# Side-chain changes in a minibinder against a PARP-type domain protein

The target is a PARP-type domain-containing protein from Candidatus Rokubacteria bacterium.

Target sequence: MKTLMDLDVVRFVIRRRLEGGLLPHGRMTKVQDTPGGGQMCDACGANITTDQIAMVGTTLEGGRRIRHFHALCFRIWDNERLLLDRRSA

Starting binder: DVERAMNHGAARNERFVRRHPDAGMRFVMRLIDSLAENPPADPDLTQRLLEYLSRLYSRAKRARAA

Structure prediction before any mutation:
Amino acid sequence: MKTLMDLDVVRFVIRRRLEGGLLPHGRMTKVQDTPGGGQMCDACGANITTDQIAMVGTTLEGGRRIRHFHALCFRIWDNERLLLDRRSA
Amino acid sequence: DVERAMNHGAARNERFVRRHPDAGMRFVMRLIDSLAENPPADPDLTQRLLEYLSRLYSRAKRARAA
């Protein structure tokens, strides 16, 4: 029943959330991967199920915040935040 | 707005993206952009709309590839 959102849509949503200040622009530290446990992905908003990998780490932007991402959402977010930094330069 | 577009023509949306997949993909992205600009107050509604639009986008991509 639950399927991942289309990756082009996820990329667009992540970009808009970065632009709106809803996702951090600073890198994530202390990154570890773990099987999903029902956490909500900070990028796409969907849950990270037990057959998926959760990327868990800490961002310092806006105070120390623990973040959870689907593995692919993490890669997309990491790339998009760097692209937005280049555009603002 | 996005919710109104969904309410007035879900079957029409499905036919449109099937018959005109490139235009359908652009249409869906415009709706997602509008949703980001004027989000509903209820975040659960926002997530449901995004998931529907994502499914519609995937349907258009499959139609383009066929």

All structures and binding outcomes here are computed predictions, not measurements.

## 1. M29R, A36K, S58H

What M29R, A36K and S58H do, basically, is slash predicted binding relative to the starting binder, our initial reference. In helix 2, binder M29 lies against target D8, V9 and F12, and A36 grazes target R16. In helix 3, S58 hydrogen-bonds to target D6. The mutant cannot be placed reliably, so repulsion between K36 and target R16 is only one possible cause.

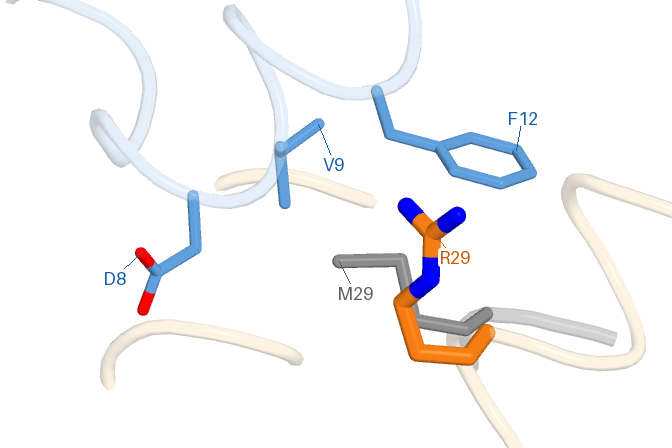
M29R overlaid on the reference pose near target D8, V9 and F12, with the old side chain gray, the new one orange and target residues blue. Throughout, dashed lines are the polar contacts of just the one model drawn; the discussion ignores those that don't recur across predictions.

## 2. L50G, S54F, Y57F

L50G, S54F and Y57F bring a large predicted loss in complex formation. Binder S54 sits against target M5 and V9 and hydrogen-bonds to the target's D6 backbone, which phenylalanine's side chain cannot do. Y57F removes a hydroxyl beside target D6, D8 and V9, and glycine at 50 may loosen helix 3. No dependable complex emerges to separate these effects.

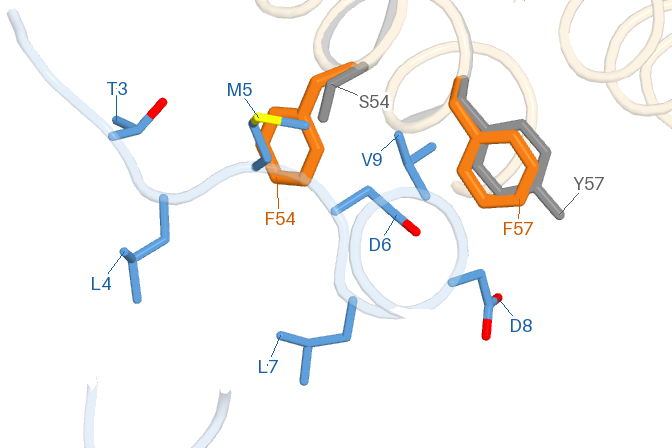
S54F and Y57F on the reference pose, near target M5, D6, D8 and V9.

## 3. S34R, E37R, R59I

The S34R, E37R, R59I mutant is no gain, no loss in predicted binding, so the reference stays. Binder E37's salt bridge to target R16 gives way to neighboring positive charges, while Q47 gains contact with target A46. Positions 34 and 59 make no lasting contact. The bridge appears dispensable.

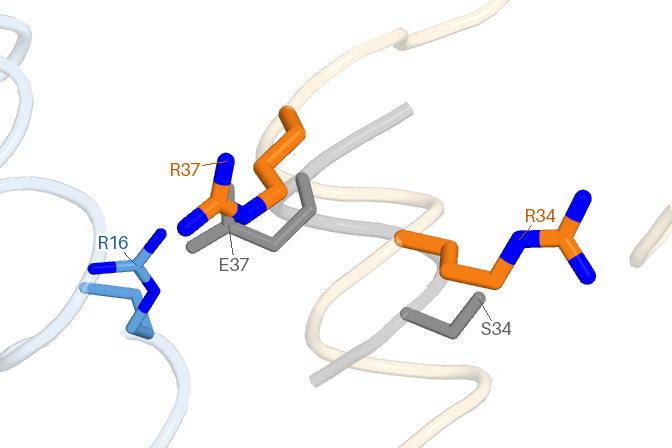
E37R and S34R, with target R16.

## 4. E51Y, S54H, Y57N

For the E51Y, S54H, Y57N mutant, predicted affinity falls steeply. The original residues cover target M5, D6, D8 and V9, and the mutant finds no convincing fit. Histidine may crowd position 54, while asparagine offers much less packing surface than tyrosine.

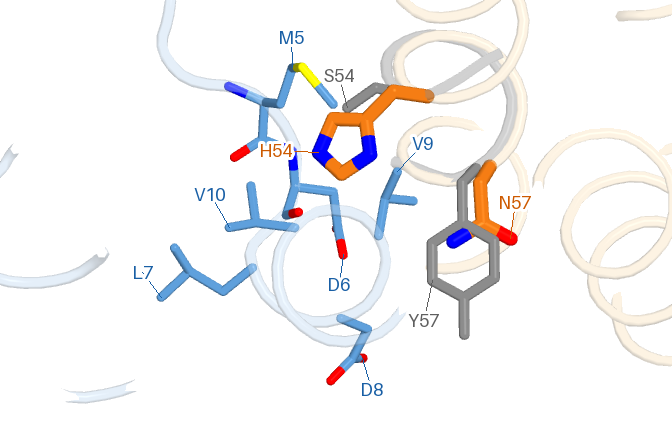
S54H and Y57N on the reference pose, near target M5, D6, D8 and V9.

## 5. R4A, E37R, N38K

What R4A, E37R and N38K do is boost predicted binding, making this the new reference. Binder R37 gives up the bridge to target R16 and this time brushes target L22. A36 settles against target V13, and Y57 loses target D8. Positions 4 (helix 1) and 38 (a loop) stay off the interface. Better seating of helix 2 could explain the gain, but no single change can take credit.

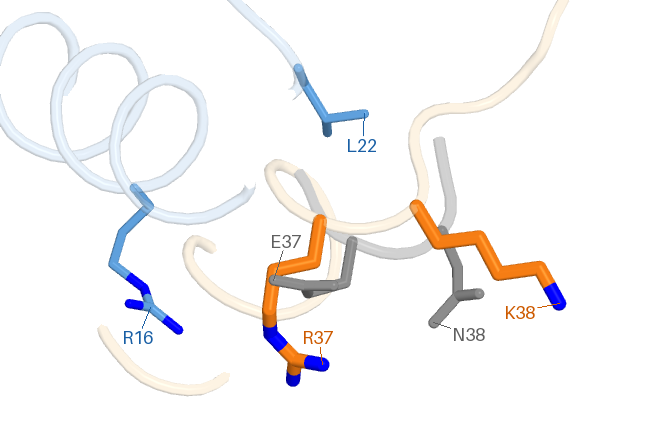
E37R and N38K with target R16 and L22, the old binder overlaid on the new pose.

## 6. Q47E, L49M, E51R

The predicted consequence of Q47E, L49M and E51R for complex formation is a heavy loss. Binder Q47 rests on target A46, E51 skims target T3 and M5, and L49 has no regular partner. The mutant's placement is uncertain, and these modest contacts don't explain so large a drop.

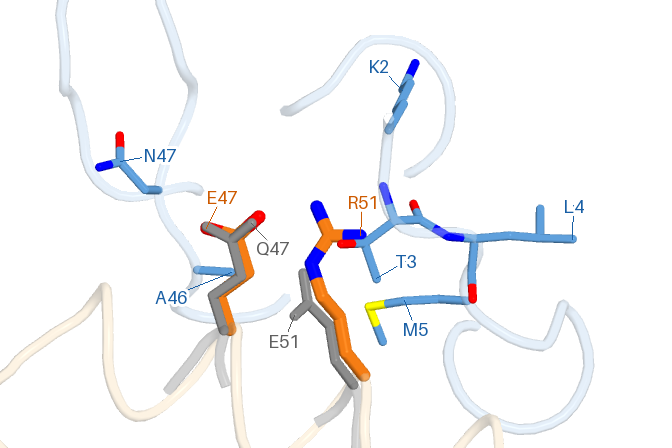
Q47E and E51R on the reference pose, near target T3, M5, A46 and N47.

## 7. D44E, Q47E, E51R

The D44E, Q47E, E51R mutant is one to drop, predicted to bind far worse. Lengthening binder D44 could disturb its hydrogen bond to target N47, though there is no trustworthy structure to check. Q47E and E51R recur from mutant 6, which casts suspicion on that pair without separating them.

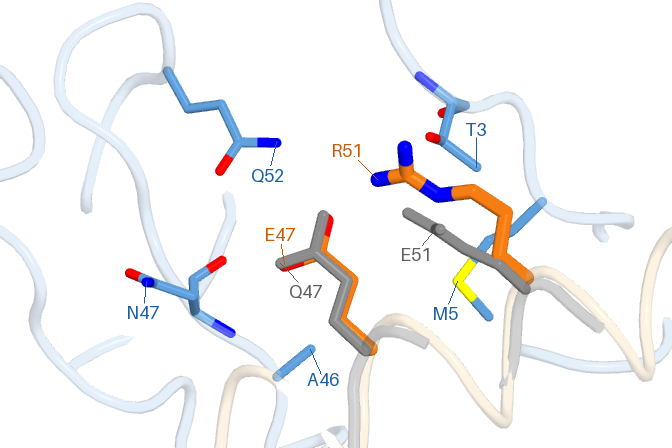
Q47E and E51R on the reference pose, near target M5, A46, N47 and Q52.

## 8. R37N, P43R, S54F

With R37N, P43R and S54F, expected affinity falls far below the reference. Binder R37 only grazes target L22, but P43 nestles against target M40, and S54 holds the target's D6 backbone. The binding mode is unresolved. Plausibly, neither compact residue leaves room for a bulky replacement.

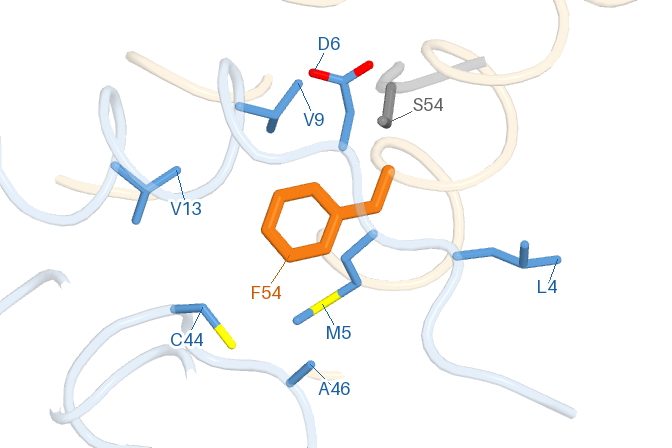
S54F, with target M5, D6 and V9.

## 9. Q47M, E51R, S54F

Basically, Q47M, E51R and S54F cut predicted binding drastically. They alter the face of helix 3 that meets target A46, M5 and V9, and no clear docking remains. Every mutant with a ring at binder position 54 has fared badly, suggesting a tight site, although other changes always come along.

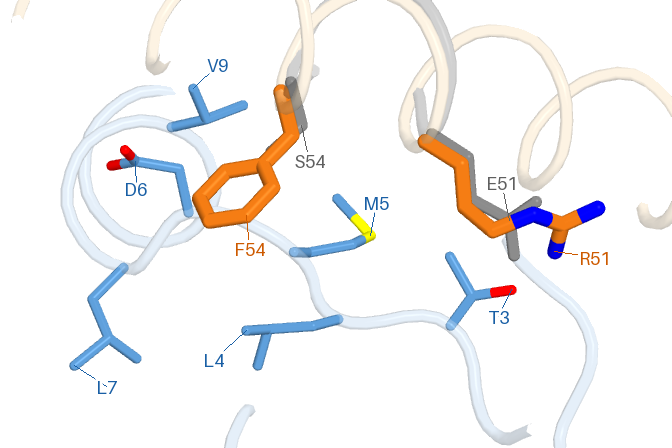
S54F and E51R on the reference pose, near target T3, M5, D6 and V9.

## 10. F27L, M29E, S34R

F27L, M29E and S34R bring a predicted gain in complex formation, and all three enter the reference. Binder E29 keeps methionine's contact with target F12 but lets go of target V9. Positions 27 and 34 have no steady partner.

Elsewhere, binder I32 gains target V13, S54 lies closer against target D6, Y57 trades target D6 for D8, and D33 leaves target F12. Glutamate may permit this shift while its methylene groups still lean on the aromatic ring.

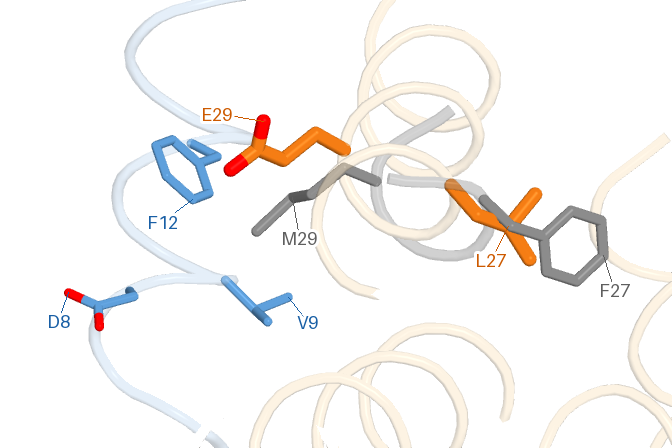
M29E and F27L, with target D8, V9 and F12.

## 11. A4R, E29M, R59I

The A4R, E29M, R59I mutant is a discard, with weaker predicted binding. Only position 29 touches the target, and methionine still meets target F12. However, part of the previous shift reverses: binder I32 loses target V13, and D33 returns to target F12. L50 also loses target C44. Residue 29 may matter through how its neighbors sit.

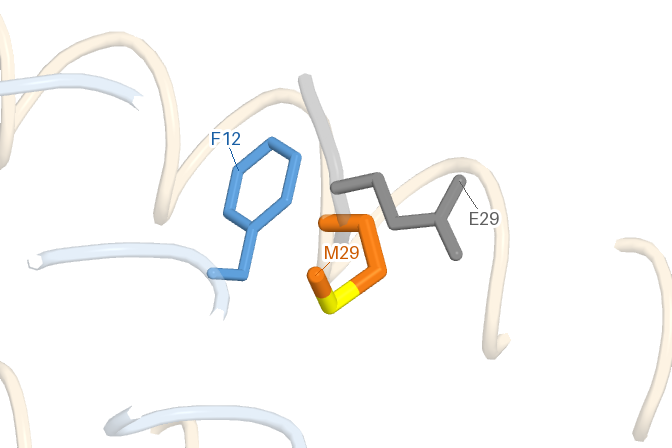
E29M, with target F12.

## 12. E29M, K38N, R59I

For E29M, K38N and R59I, computed affinity falls sharply. Again binder M29 keeps target F12 while I32 loses target V13. Positions 38 and 59 remain out of contact, but R37 now approaches the like-charged target R16, P39 leaves target R17, and P43 leaves target A46. These extra disturbances may account for the deeper drop.

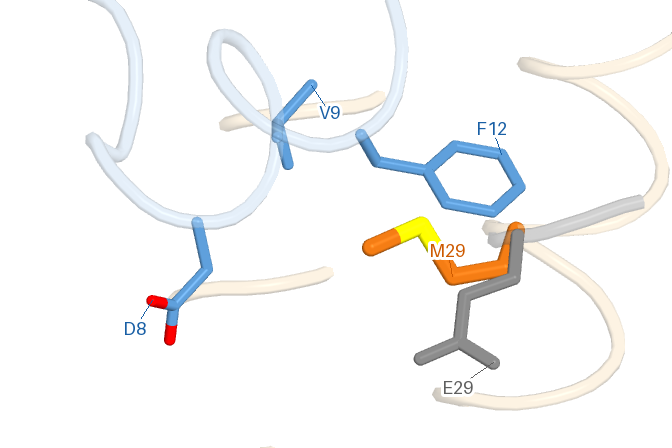
E29M, with target D8, V9 and F12.

## 13. Q47L, L50F, K61G

What Q47L, L50F and K61G do is greatly reduce predicted binding. In the reference, binder Q47 touches target M5 and A46, L50 touches target M5 and C44, and K61 forms salt bridges with target D6 and D8. Glycine cannot keep those bridges, and phenylalanine may overfill the leucine's site, though the mutant's geometry is unreliable.

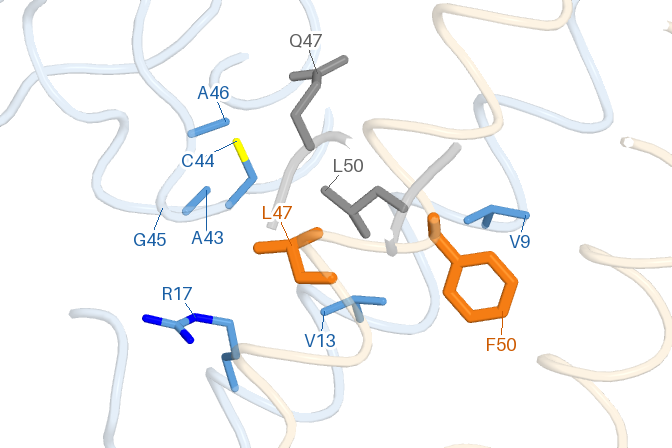
L50F and Q47L, with target V13, C44, G45 and A46.

## 14. D33L, A36E, S54A

The modelled consequence of D33L, A36E and S54A is a large loss in complex formation. D33L removes a salt bridge to target R16, A36E puts a longer, charged group against target V13, and S54A deletes the hydroxyl available to the target's D6 backbone. No credible arrangement results. Smallness alone may not suffice at 54, but either other change could be responsible.

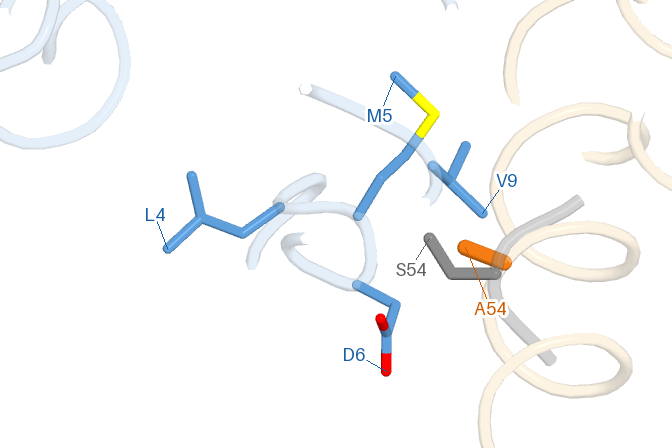
S54A, with target L4, M5, D6 and V9.

## 15. I32W, Y57W, K61R

The I32W, Y57W, K61R mutant goes out, with far poorer binding expected. Binder I32 fits against target V9, F12 and V13, and Y57 against target D8, V9 and F12. K61R preserves the charge, so crowding by the tryptophans seems the likelier cause, although the complex is too uncertain to confirm it.

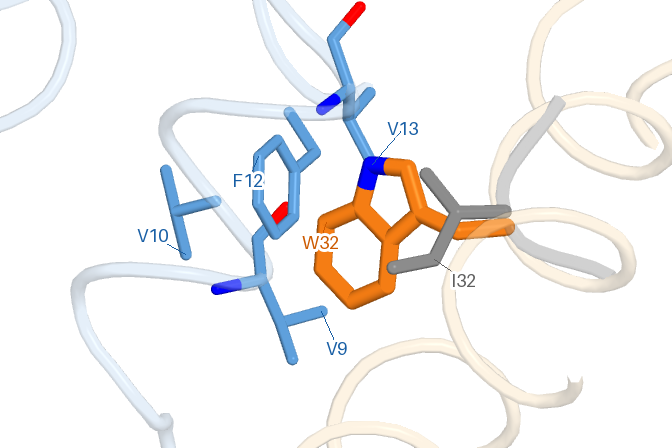
I32W on the reference pose, near target V9, F12 and V13.

## 16. E29D, Q47R, L50M

For E29D, Q47R and L50M, predicted affinity plunges relative to the reference. Aspartate shortens the reach toward target F12, arginine adds bulk and charge by target M5 and A46, and methionine reshapes the contact with target M5 and C44. Without a settled binding mode, any of these could matter.

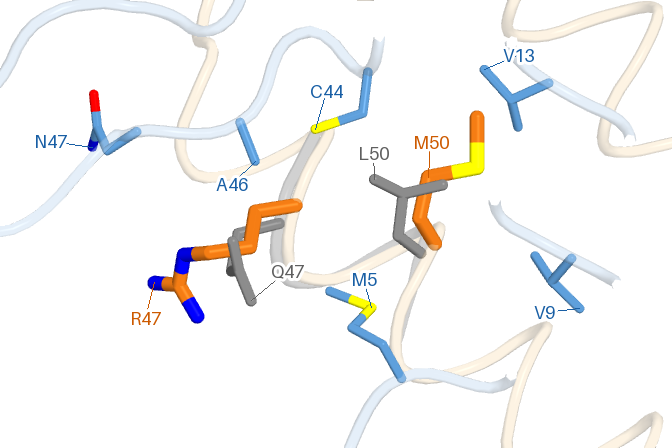
L50M and Q47R on the reference pose, near target M5, C44 and A46.

## 17. A4R, K38N, R59I

A4R, K38N and R59I basically leave predicted binding as it was, and are not kept. None engages the target, though binder P39 slips off target R17. Since these changes are harmless together, E29M looks like the main liability in mutants 11 and 12.

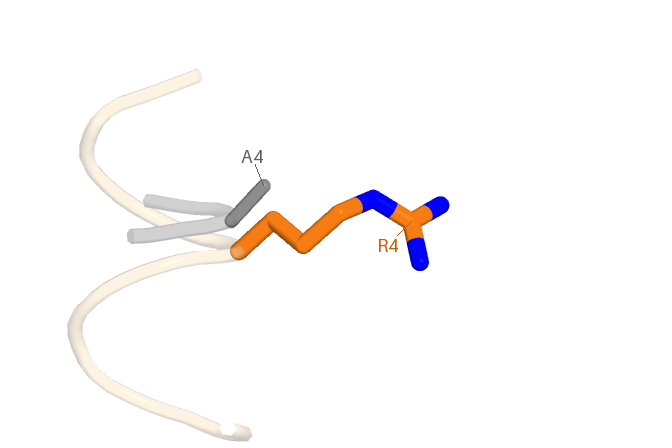
A4R, with no target residue near enough to draw.

## 18. A11E, D44S, Y52F

A11E, D44S and Y52F make no real difference to predicted complex formation, so the reference stands. Binder D44's hydrogen bond to target N47 dwindles to a glancing touch, and P39 loses target R17. Positions 11 and 52 lie outside the interface. Neither lost interaction seems essential.

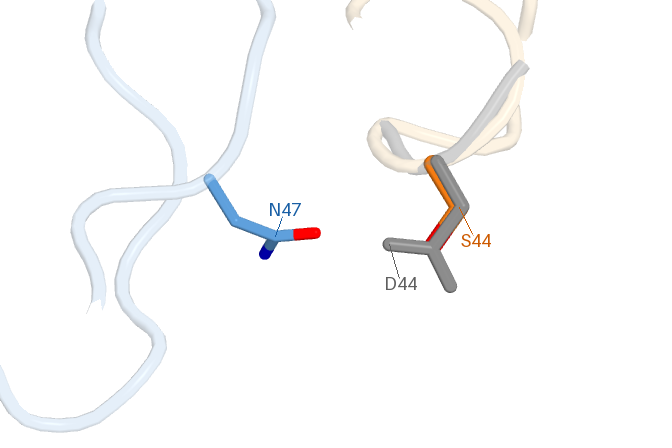
D44S, with target N47.

## 19. A36Y, P43A, D44N

The A36Y, P43A, D44N mutant is a drop, predicted to bind much worse. Binder Y36 retains target V13 and adds a hydrogen bond to the target's C44 backbone. But I32 loses target V9 and V13, P39 loses target R17, and positions 43 and 44 release target M40, A46 and N47. Tyrosine may wedge helix 2 away, or losing proline may unseat the start of helix 3.

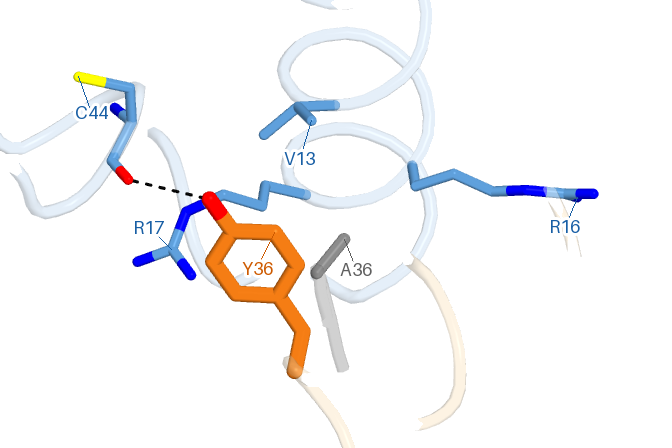
A36Y, with target V13, R16, R17 and C44.

## What this target wants from a binder

The best design is mutant 10, which carries R4A, F27L, M29E, S34R, E37R and N38K. It is predicted to bind far better than the start, with a confidently modelled interface.

Final binder: DVEAAMNHGAARNERFVRRHPDAGMRLVERLIDRLARKPPADPDLTQRLLEYLSRLYSRAKRARAA

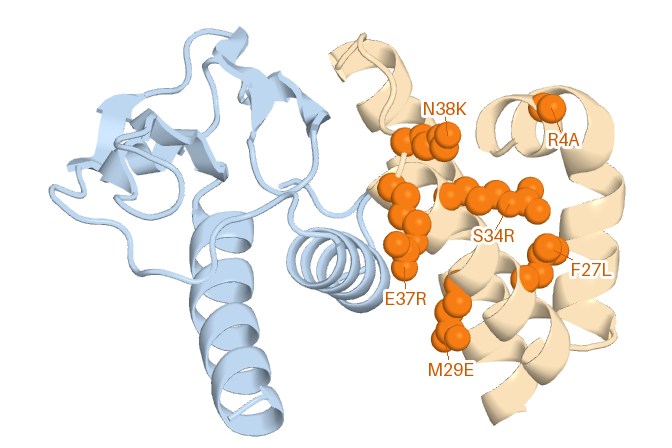
The final complex, with the target pale blue, the binder pale orange and side chains that differ from the start as orange spheres.

On binder helix 2, the predictions favor a medium-sized hydrophobe, I32, against target V9, F12 and V13, with small A36 beside it. They also favor glutamate over methionine at 29, and the best design keeps an acid, D33, opposite target R16.

On helix 3, they favor compact P43 against target M40, A46 and N47, with neutral Q47, aliphatic L50 and acidic E51 around target M5. Small, polar S54 and S58 hydrogen-bond to target D6, aromatic Y57 covers target D8, V9 and F12, and positive K61 pairs with target D6 and D8.

The predictions tolerate losing the salt bridge at binder position 37 or the hydrogen bond at 44. They disfavor mutants with rings at 32, 36 or 54, a charge at 47, arginine at 51, or replacements for P43, L50, Y57 or K61. Because the changes always come in groups, each of these single-position preferences is an inference.